# A nanobody against a bacterial recombinase

The target is a bacterial recombinase, possibly a single domain of the full protein.

Target sequence: MAKKPNKATKELYKKAVNFGCVVCKLHMGVYTEPCIHHLTGAGMGKKSDKIIPLCHTHHQGIEGIHHIGTKKWEKKFGSQSDLAQYFLAQD

Starting nanobody: QVQLQESGGGLVQAGGSLRLSCAVSGITLSASPFYWYRQAPGKQRELVAIIAVDGGISYADSAKGRFTISRDNTKNTVYLQMDNLKPEDTAVYYCNAYYGFVSYWGQGTQVTVSS

A model of the two together, with the target as the first chain:
């Protein structure tokens, strides 16, 4: 039986959808419909549940972290952890 | 091209204040997010503050309530006002921007807080 996400996780995902792509918001000041990206990689020693919202372009698309790779992506758009801190601090 | 130059660092007693400046050339301030980072000897560089293109602001937990990021479009300068300084704030402070999705960094300014 699949477990349902808890209330805190549901609220975090709702916040992420309402916030939009963190790259588009931070760098361009615009809302673009996001997907949820779970942070991975070195330096994330406590990376279990951190997320950032990313639009298709920056998530899976031609400039996406899953397309161009973490190191190249972070050089262009900022580190995942800094973007997560920015996203989480916003109301 | 895009250049960032930090200034305003120095030696200050604990409890004191400093204002760091990041003089920006080659872009307008509204065209880029701006970051302050710091790096203490033997430690990894850590984020201090962000100001987004639309003016949204974020602070690291260590900076909240004591530091203020701001920008002045007429002087094309980004600031970090640091109040109630503590010895653990001792570090080289760096200004960072992204333009055209290329990262630009200043050379850093030393802040030393004595007890």
């Amino acid at each position: 039986m699949a477990k349902k996400p808890n209330k805190a996780t549901k609220e975090l995902y709702k916040k992420a959808v309402n916030f939009g792509c963190v790259v588009c918001k931070l760098h361009m000041g615009v809302y673009t419909e996001p997907c949820i990206h779970h942070l991975t990689g070195a330096g994330m020693g406590k990376k279990s549940d951190k997320i950032i919202p990313l639009c298709h372009t920056h998530h899976q698309g031609i400039e996406g972290i899953h397309h161009i790779g973490t190191k190249k992506w972070e050089k262009k758009f900022g580190s995942q952890s800094d973007l997560a801190q920015y996203f989480l601090a916003q109301d | 091209q895009v250049q960032l130059q930090e200034s305003g660092g120095g030696l200050v007693q604990a409890g004191g204040s400093l204002r760091l400046s990041c003089a920006v050339s080659g872009i307008t301030l509204s065209a880029s997010p701006f970051y302050w980072y710091r790096q203490a000897p033997g430690k990894q560089r850590e984020l201090v503050a962000i100001i987004a293109v639309d003016g949204g602001i974020s602070y690291a937990d260590s900076a909240k309530g004591r530091f203020t990021i701001s920008r002045d479009n007429t002087k094309n300068t980004v600031y970090l006002q640091m109040d109630n300084l503590k010895p653990e704030d001792t570090a080289v402070y760096y200004c960072n921007a992204y333009y055209g999705f290329v990262s630009y960094w200043g050379q850093g300014t030393q802040v030393t807080v004595s007890s």

The site is largely helical and takes in two stretches of the target, V23 to G29 and E74 to Q90. The nanobody meets it with all three CDR loops and part of its framework. Residues are numbered sequentially along each chain, not by an antibody scheme.

All structures and binding changes described here come from computation, not experiment. Each variant is built on, and compared with, the best design so far, called the template.

## 1. Y98R

Y98R, in CDR3, is predicted to improve binding. The tyrosine lies against target H27, K76 and G78, whereas the arginine keeps only H27. Framework Y37 also loses its packing against target D82. These thinner contacts do not explain the gain. R98 enters the template.

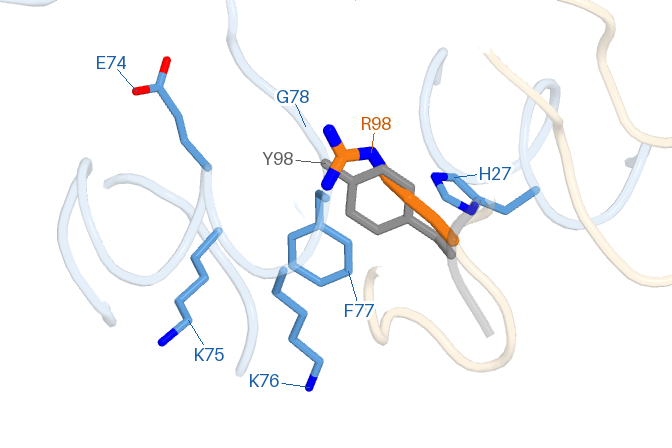
Y98R beside target H27 and E74 to G78, with the old side chain gray, the new one orange and target residues blue. These views use one predicted model apiece and draw its polar contacts as dashes; the discussion ignores those that don't recur across predictions.

## 2. I57T

The predicted effect of I57T, in CDR2, is negative. Both residues hydrogen-bond to target Q90 through their backbone, and neighboring S58 gains a bond to the backbone of target Q85. The contacts offer no clear reason for the decline, and I57 stays.

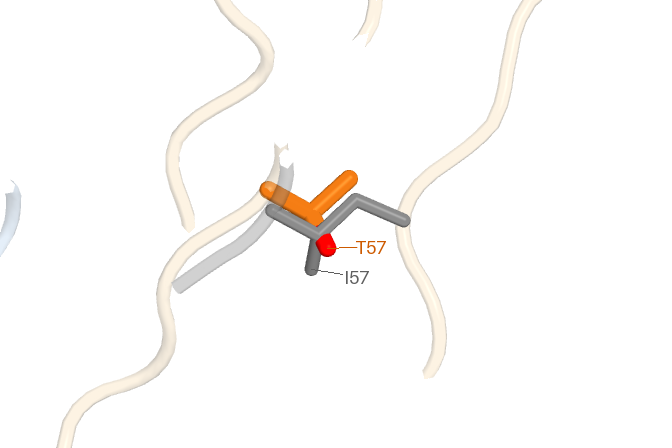
I57T, with no target residue near enough to be drawn.

## 3. Y59L

Y59L leaves predicted binding essentially unchanged. Tyrosine and leucine alike only graze target Q85, so this CDR2 side chain probably contributes little. The template keeps Y59.

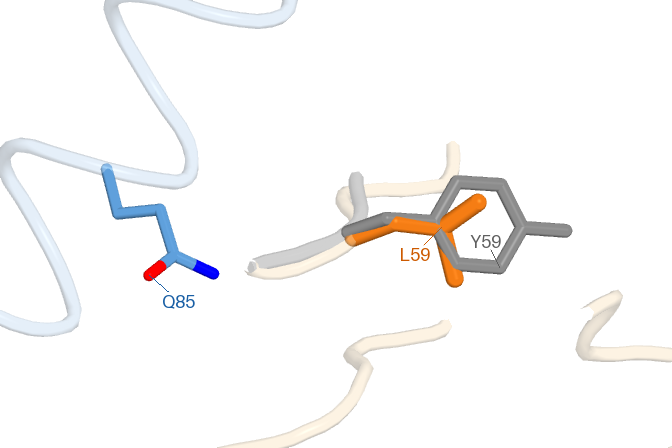
Y59L near target Q85.

## 4. S58A

S58A, in CDR2, is predicted to improve binding. Alanine rests against target Y86 as serine does, and binder R98 gains a hydrogen bond to the backbone of target K75. A methyl group may suit the aromatic neighbor better than a hydroxyl, which is costly to shield from water. A58 joins R98 in the template.

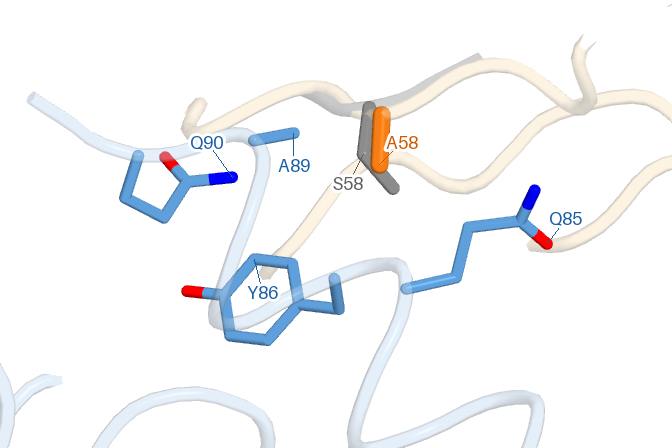
S58A with target Q85, Y86, A89 and Q90.

## 5. F101D

For F101D, in CDR3, the predicted effect is negative. The phenylalanine ring fits against target V23, H27, K76 and F77. Aspartate retains only K76, forming a salt bridge, and brings its charge close to the like charge of target E63. The ion pair apparently cannot repay the lost packing and likely repulsion. F101 is retained.

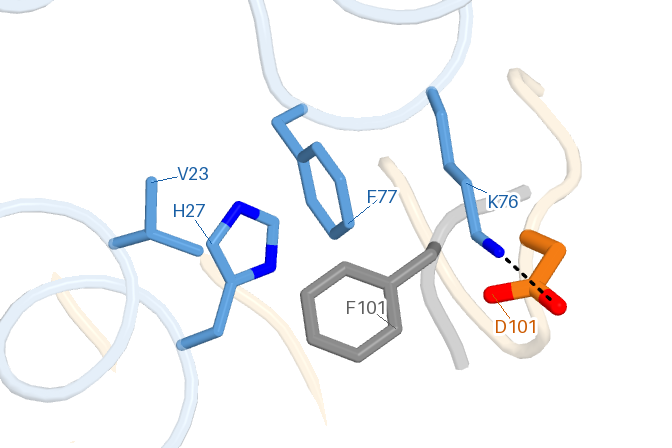
F101D with target V23, H27, K76 and F77.

## 6. A52F

A52F is predicted to impair binding severely. The small CDR2 alanine nestles against target L26 and Y86; with phenylalanine, no reliable binding arrangement emerges. The likely cause is too little room for a ring, and the mutation is dropped.

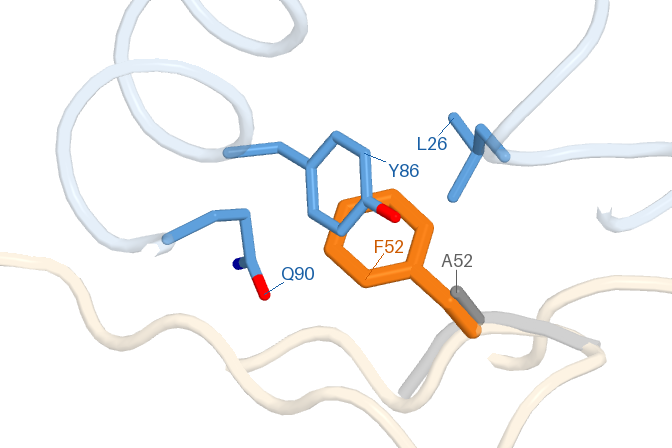
A52F laid onto the template's pose, with target L26, Y86 and Q90.

## 7. P33L

P33L, in CDR1, has a negative predicted effect. Leucine touches target L26 and H27 just as proline does. Binder V53 even adds contact with target L26, and binder F101 with target M28. Losing proline's rigidity may carry a cost, but the contacts themselves do not account for the result. The template is unchanged.

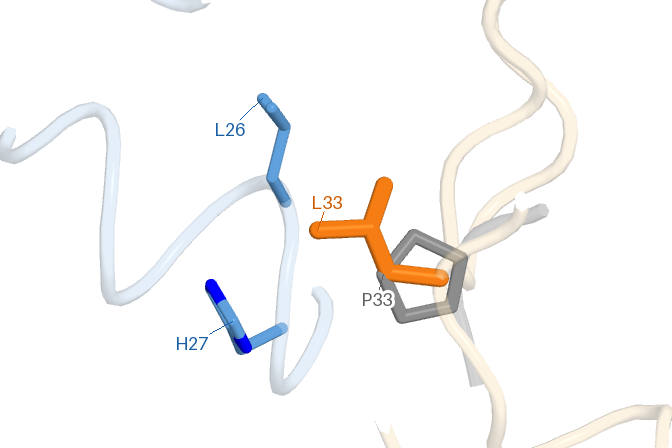
P33L against target L26 and H27.

## 8. I50A

I50A, in CDR2, is predicted to impair binding greatly. Isoleucine leans on target Y86, while alanine makes no lasting contact with the target. Shortening the side chain probably leaves a hydrophobic gap, which new contact between binder V53 and target L26 does not offset. I50 stays.

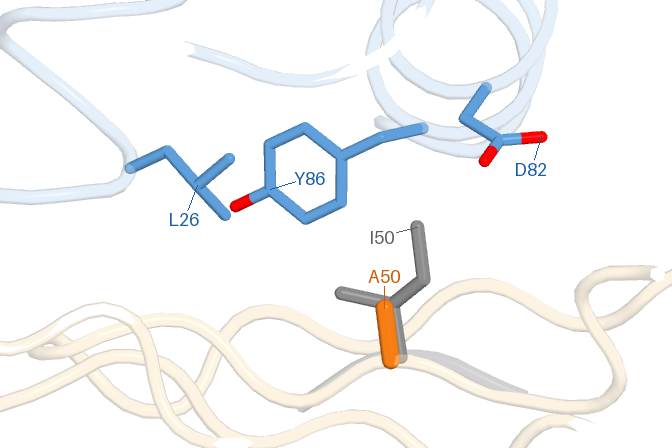
I50A with target L26, D82 and Y86.

## 9. P33Q

The predicted effect of P33Q is strongly negative. Glutamine preserves proline's contacts with target L26 and H27 and adds a hydrogen bond to H27, while binder F101 loses target V23. A polar amide may be poorly suited to lying against L26, which would explain why it fares worse than leucine. It is not adopted.

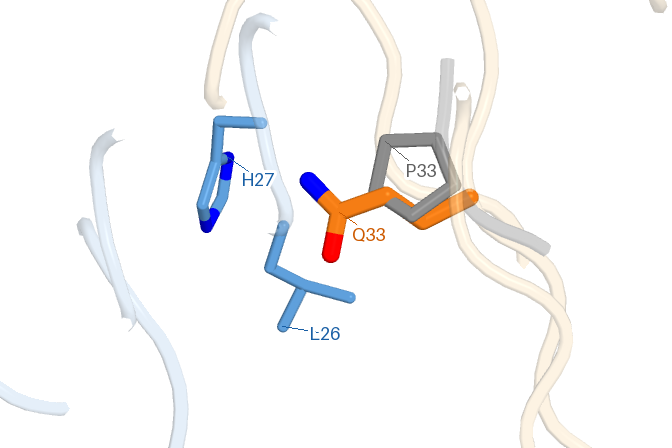
P33Q against target L26 and H27.

## 10. A52L

A52L is predicted to impair binding sharply. As with phenylalanine, alanine's fit against target L26 and Y86 gives way to a complex that cannot be modelled with confidence. Both replacements are hydrophobic, so size is the probable obstacle. A52 remains.

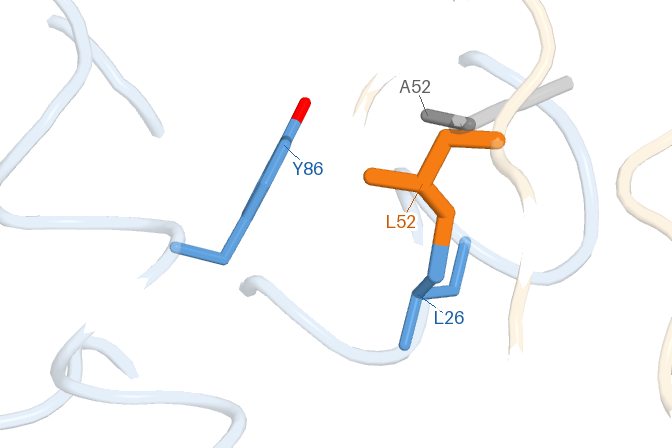
A52L with target L26 and Y86.

## 11. A58I + F101G

Together, A58I + F101G have a strongly negative predicted effect. Isoleucine extends the contact at 58 from target Y86 to A89, but glycine gives up the ring's packing and merely brushes target K76. Binder I57 loses its bond to target Q90, and binder R98 trades target H27 and K75 for G78. Removing the ring is a plausible cause, although the two mutations cannot be separated here. Neither is kept.

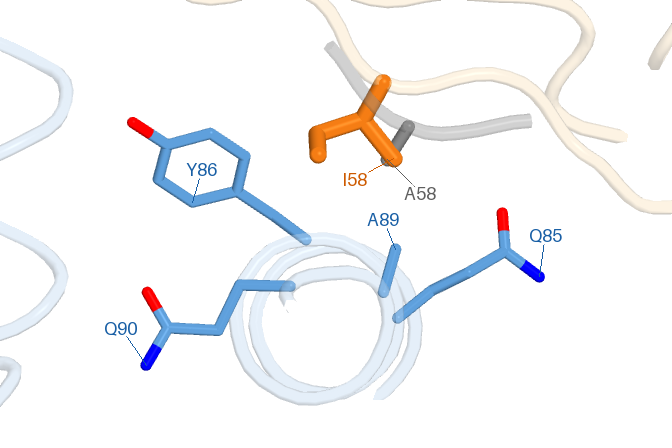
A58I, one of the two mutations, with target Q85, Y86, A89 and Q90.

## 12. A52L + F101E

A52L + F101E is predicted to impair binding severely. No dependable pose replaces the template's, in which A52 meets target L26 and Y86 and F101 covers the patch around target F77. A52L does this by itself, so the variant says little about glutamate at 101. The template stands.

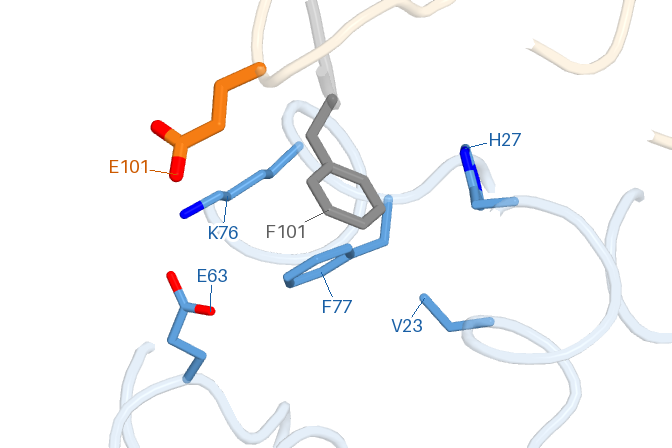
F101E laid onto the template's pose, with target V23, H27, E63, K76 and F77.

## 13. Y35P + G56D

The predicted effect of Y35P + G56D is large and negative. In CDR1, proline loses the tyrosine's faint contact with target L26 and H27. In CDR2, glycine skims target Y86 and Q90, whereas aspartate forms a salt bridge with target K25. Binder A52, I57 and F101 lose contact with target Y86, Q90 and V23, respectively. Adding a proline or removing a glycine can strain the backbone, so either might be responsible. Both are discarded.

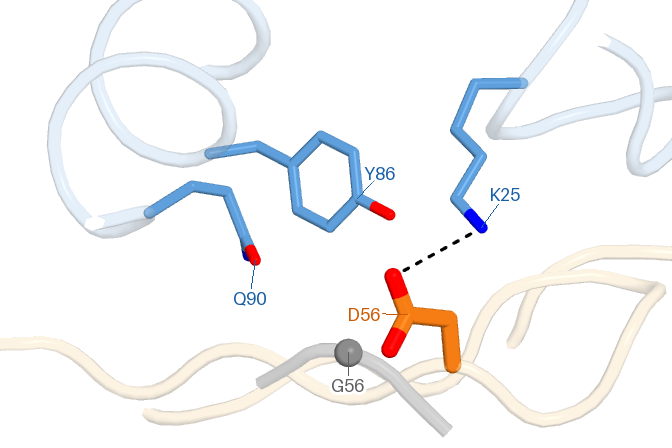
G56D, one of the two mutations, with target K25, Y86 and Q90.

## 14. I50H

I50H is predicted to impair binding heavily. Where isoleucine supports target Y86, histidine leaves the binding mode uncertain. Its flat, polar ring is probably a poor substitute for a branched hydrocarbon, and I50 is retained.

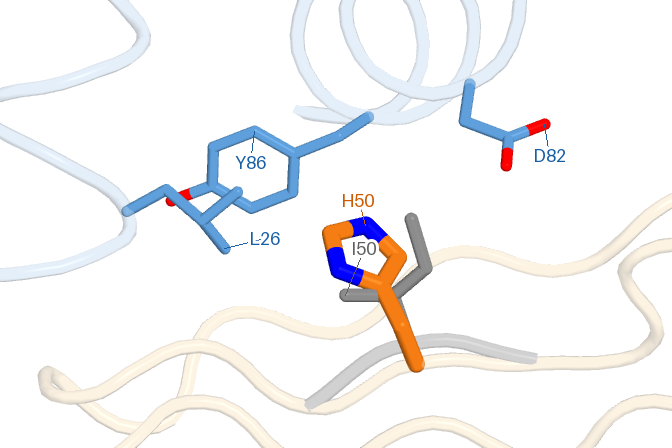
I50H laid onto the template's pose, with target L26, D82 and Y86.

## 15. I50W + I57L

For I50W + I57L, the predicted effect is strongly negative. Tryptophan reaches target Q85 as well as Y86, and leucine preserves the backbone bond to target Q90. Binder F101, however, loses target V23 and H27. The bulky indole may shift the nanobody, though I57L could share the blame. Both isoleucines stay.

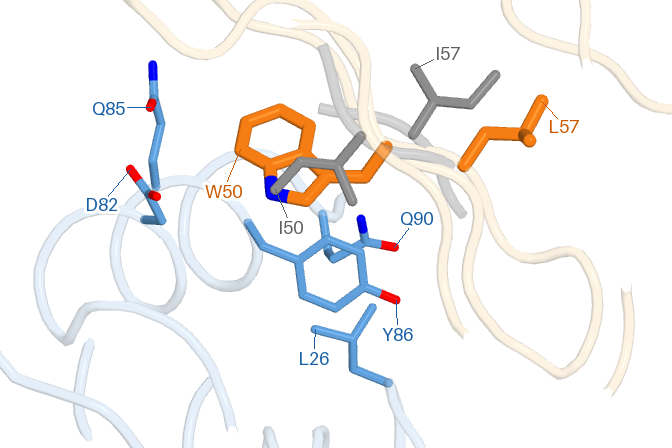
I50W + I57L with target L26, D82, Q85, Y86 and Q90.

## 16. Y59F

Y59F is about neutral for predicted binding. Tyrosine's glancing contact with target Q85 becomes a hydrogen bond from the phenylalanine's backbone. As with leucine, the choice of side chain seems to matter little, and Y59 remains.

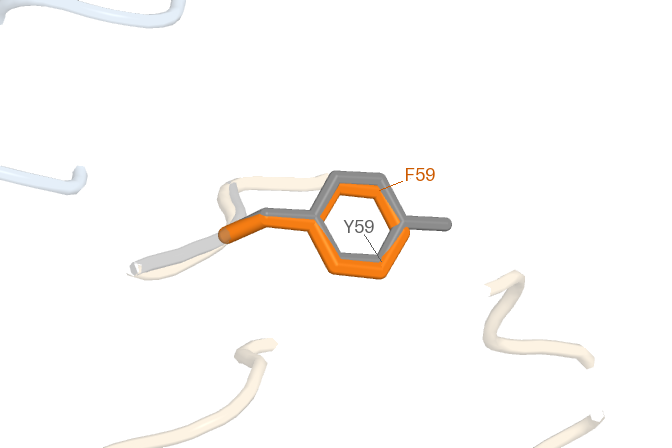
Y59F, with no target residue close enough to show.

## 17. P33L + R98W

P33L + R98W is predicted to improve binding. Leucine maintains proline's contacts with target L26 and H27. Arginine touches target H27 and F77 and bonds to the backbone of K75; tryptophan gives up that bond but spreads across H27 and all of K75 to G78. Binder Y35 and V53 gain packing on target D82 and L26, respectively, and binder F101 exchanges target V23 for M28.

Because P33L alone is unfavorable on the same template, the gain probably comes from tryptophan, whose broad ring can cover both aromatic residues and the hydrocarbon parts of lysines. Whether leucine helps in its company is unknown. Both mutations are carried forward.

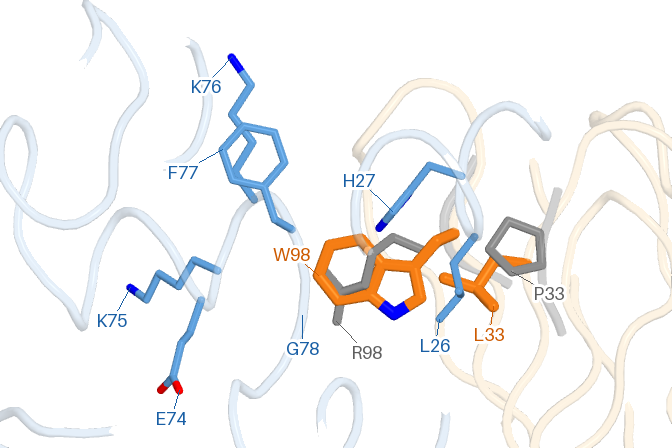
P33L + R98W with target L26, H27 and E74 to G78.

## The resulting design

The best design overall carries P33L + S58A + Y98W. It is predicted to bind far better than the starting nanobody, and its interface is modelled with confidence.

Final sequence: QVQLQESGGGLVQAGGSLRLSCAVSGITLSASLFYWYRQAPGKQRELVAIIAVDGGIAYADSAKGRFTISRDNTKNTVYLQMDNLKPEDTAVYYCNAWYGFVSYWGQGTQVTVSS

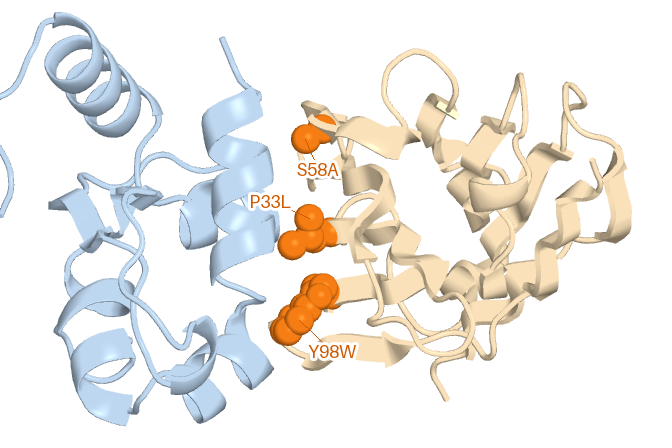
The final complex, with the target pale blue, the nanobody pale orange and the side chains that differ from the start as orange spheres.

## What this target wants from a binder

The predictions favor close packing on two neighboring patches. Around target H27, K76 and F77, they favor broad aromatic side chains in CDR3: phenylalanine at 101 and tryptophan at 98, where arginine also outperforms tyrosine. Around target L26 and Y86, they favor nonpolar residues of the appropriate size: isoleucine at 50 and alanine at 52 and 58. Binder position 33 takes proline, or leucine when accompanied by W98.

Polar contacts frame this core. Binder Y37 hydrogen-bonds to target D82, and binder D54 pairs with target K25, though neither is varied here. The backbones of binder V53 and I57 bond to target L26 and Q90, with isoleucine preferred over threonine at 57. Position 59 tolerates both replacements tried.

The predictions disfavor bulk at binder position 52, a shortened side chain or polar ring at 50, glutamine at 33 and loss of the ring at 101. An added salt bridge or hydrogen bond is not expected to pay when it comes at the expense of packing.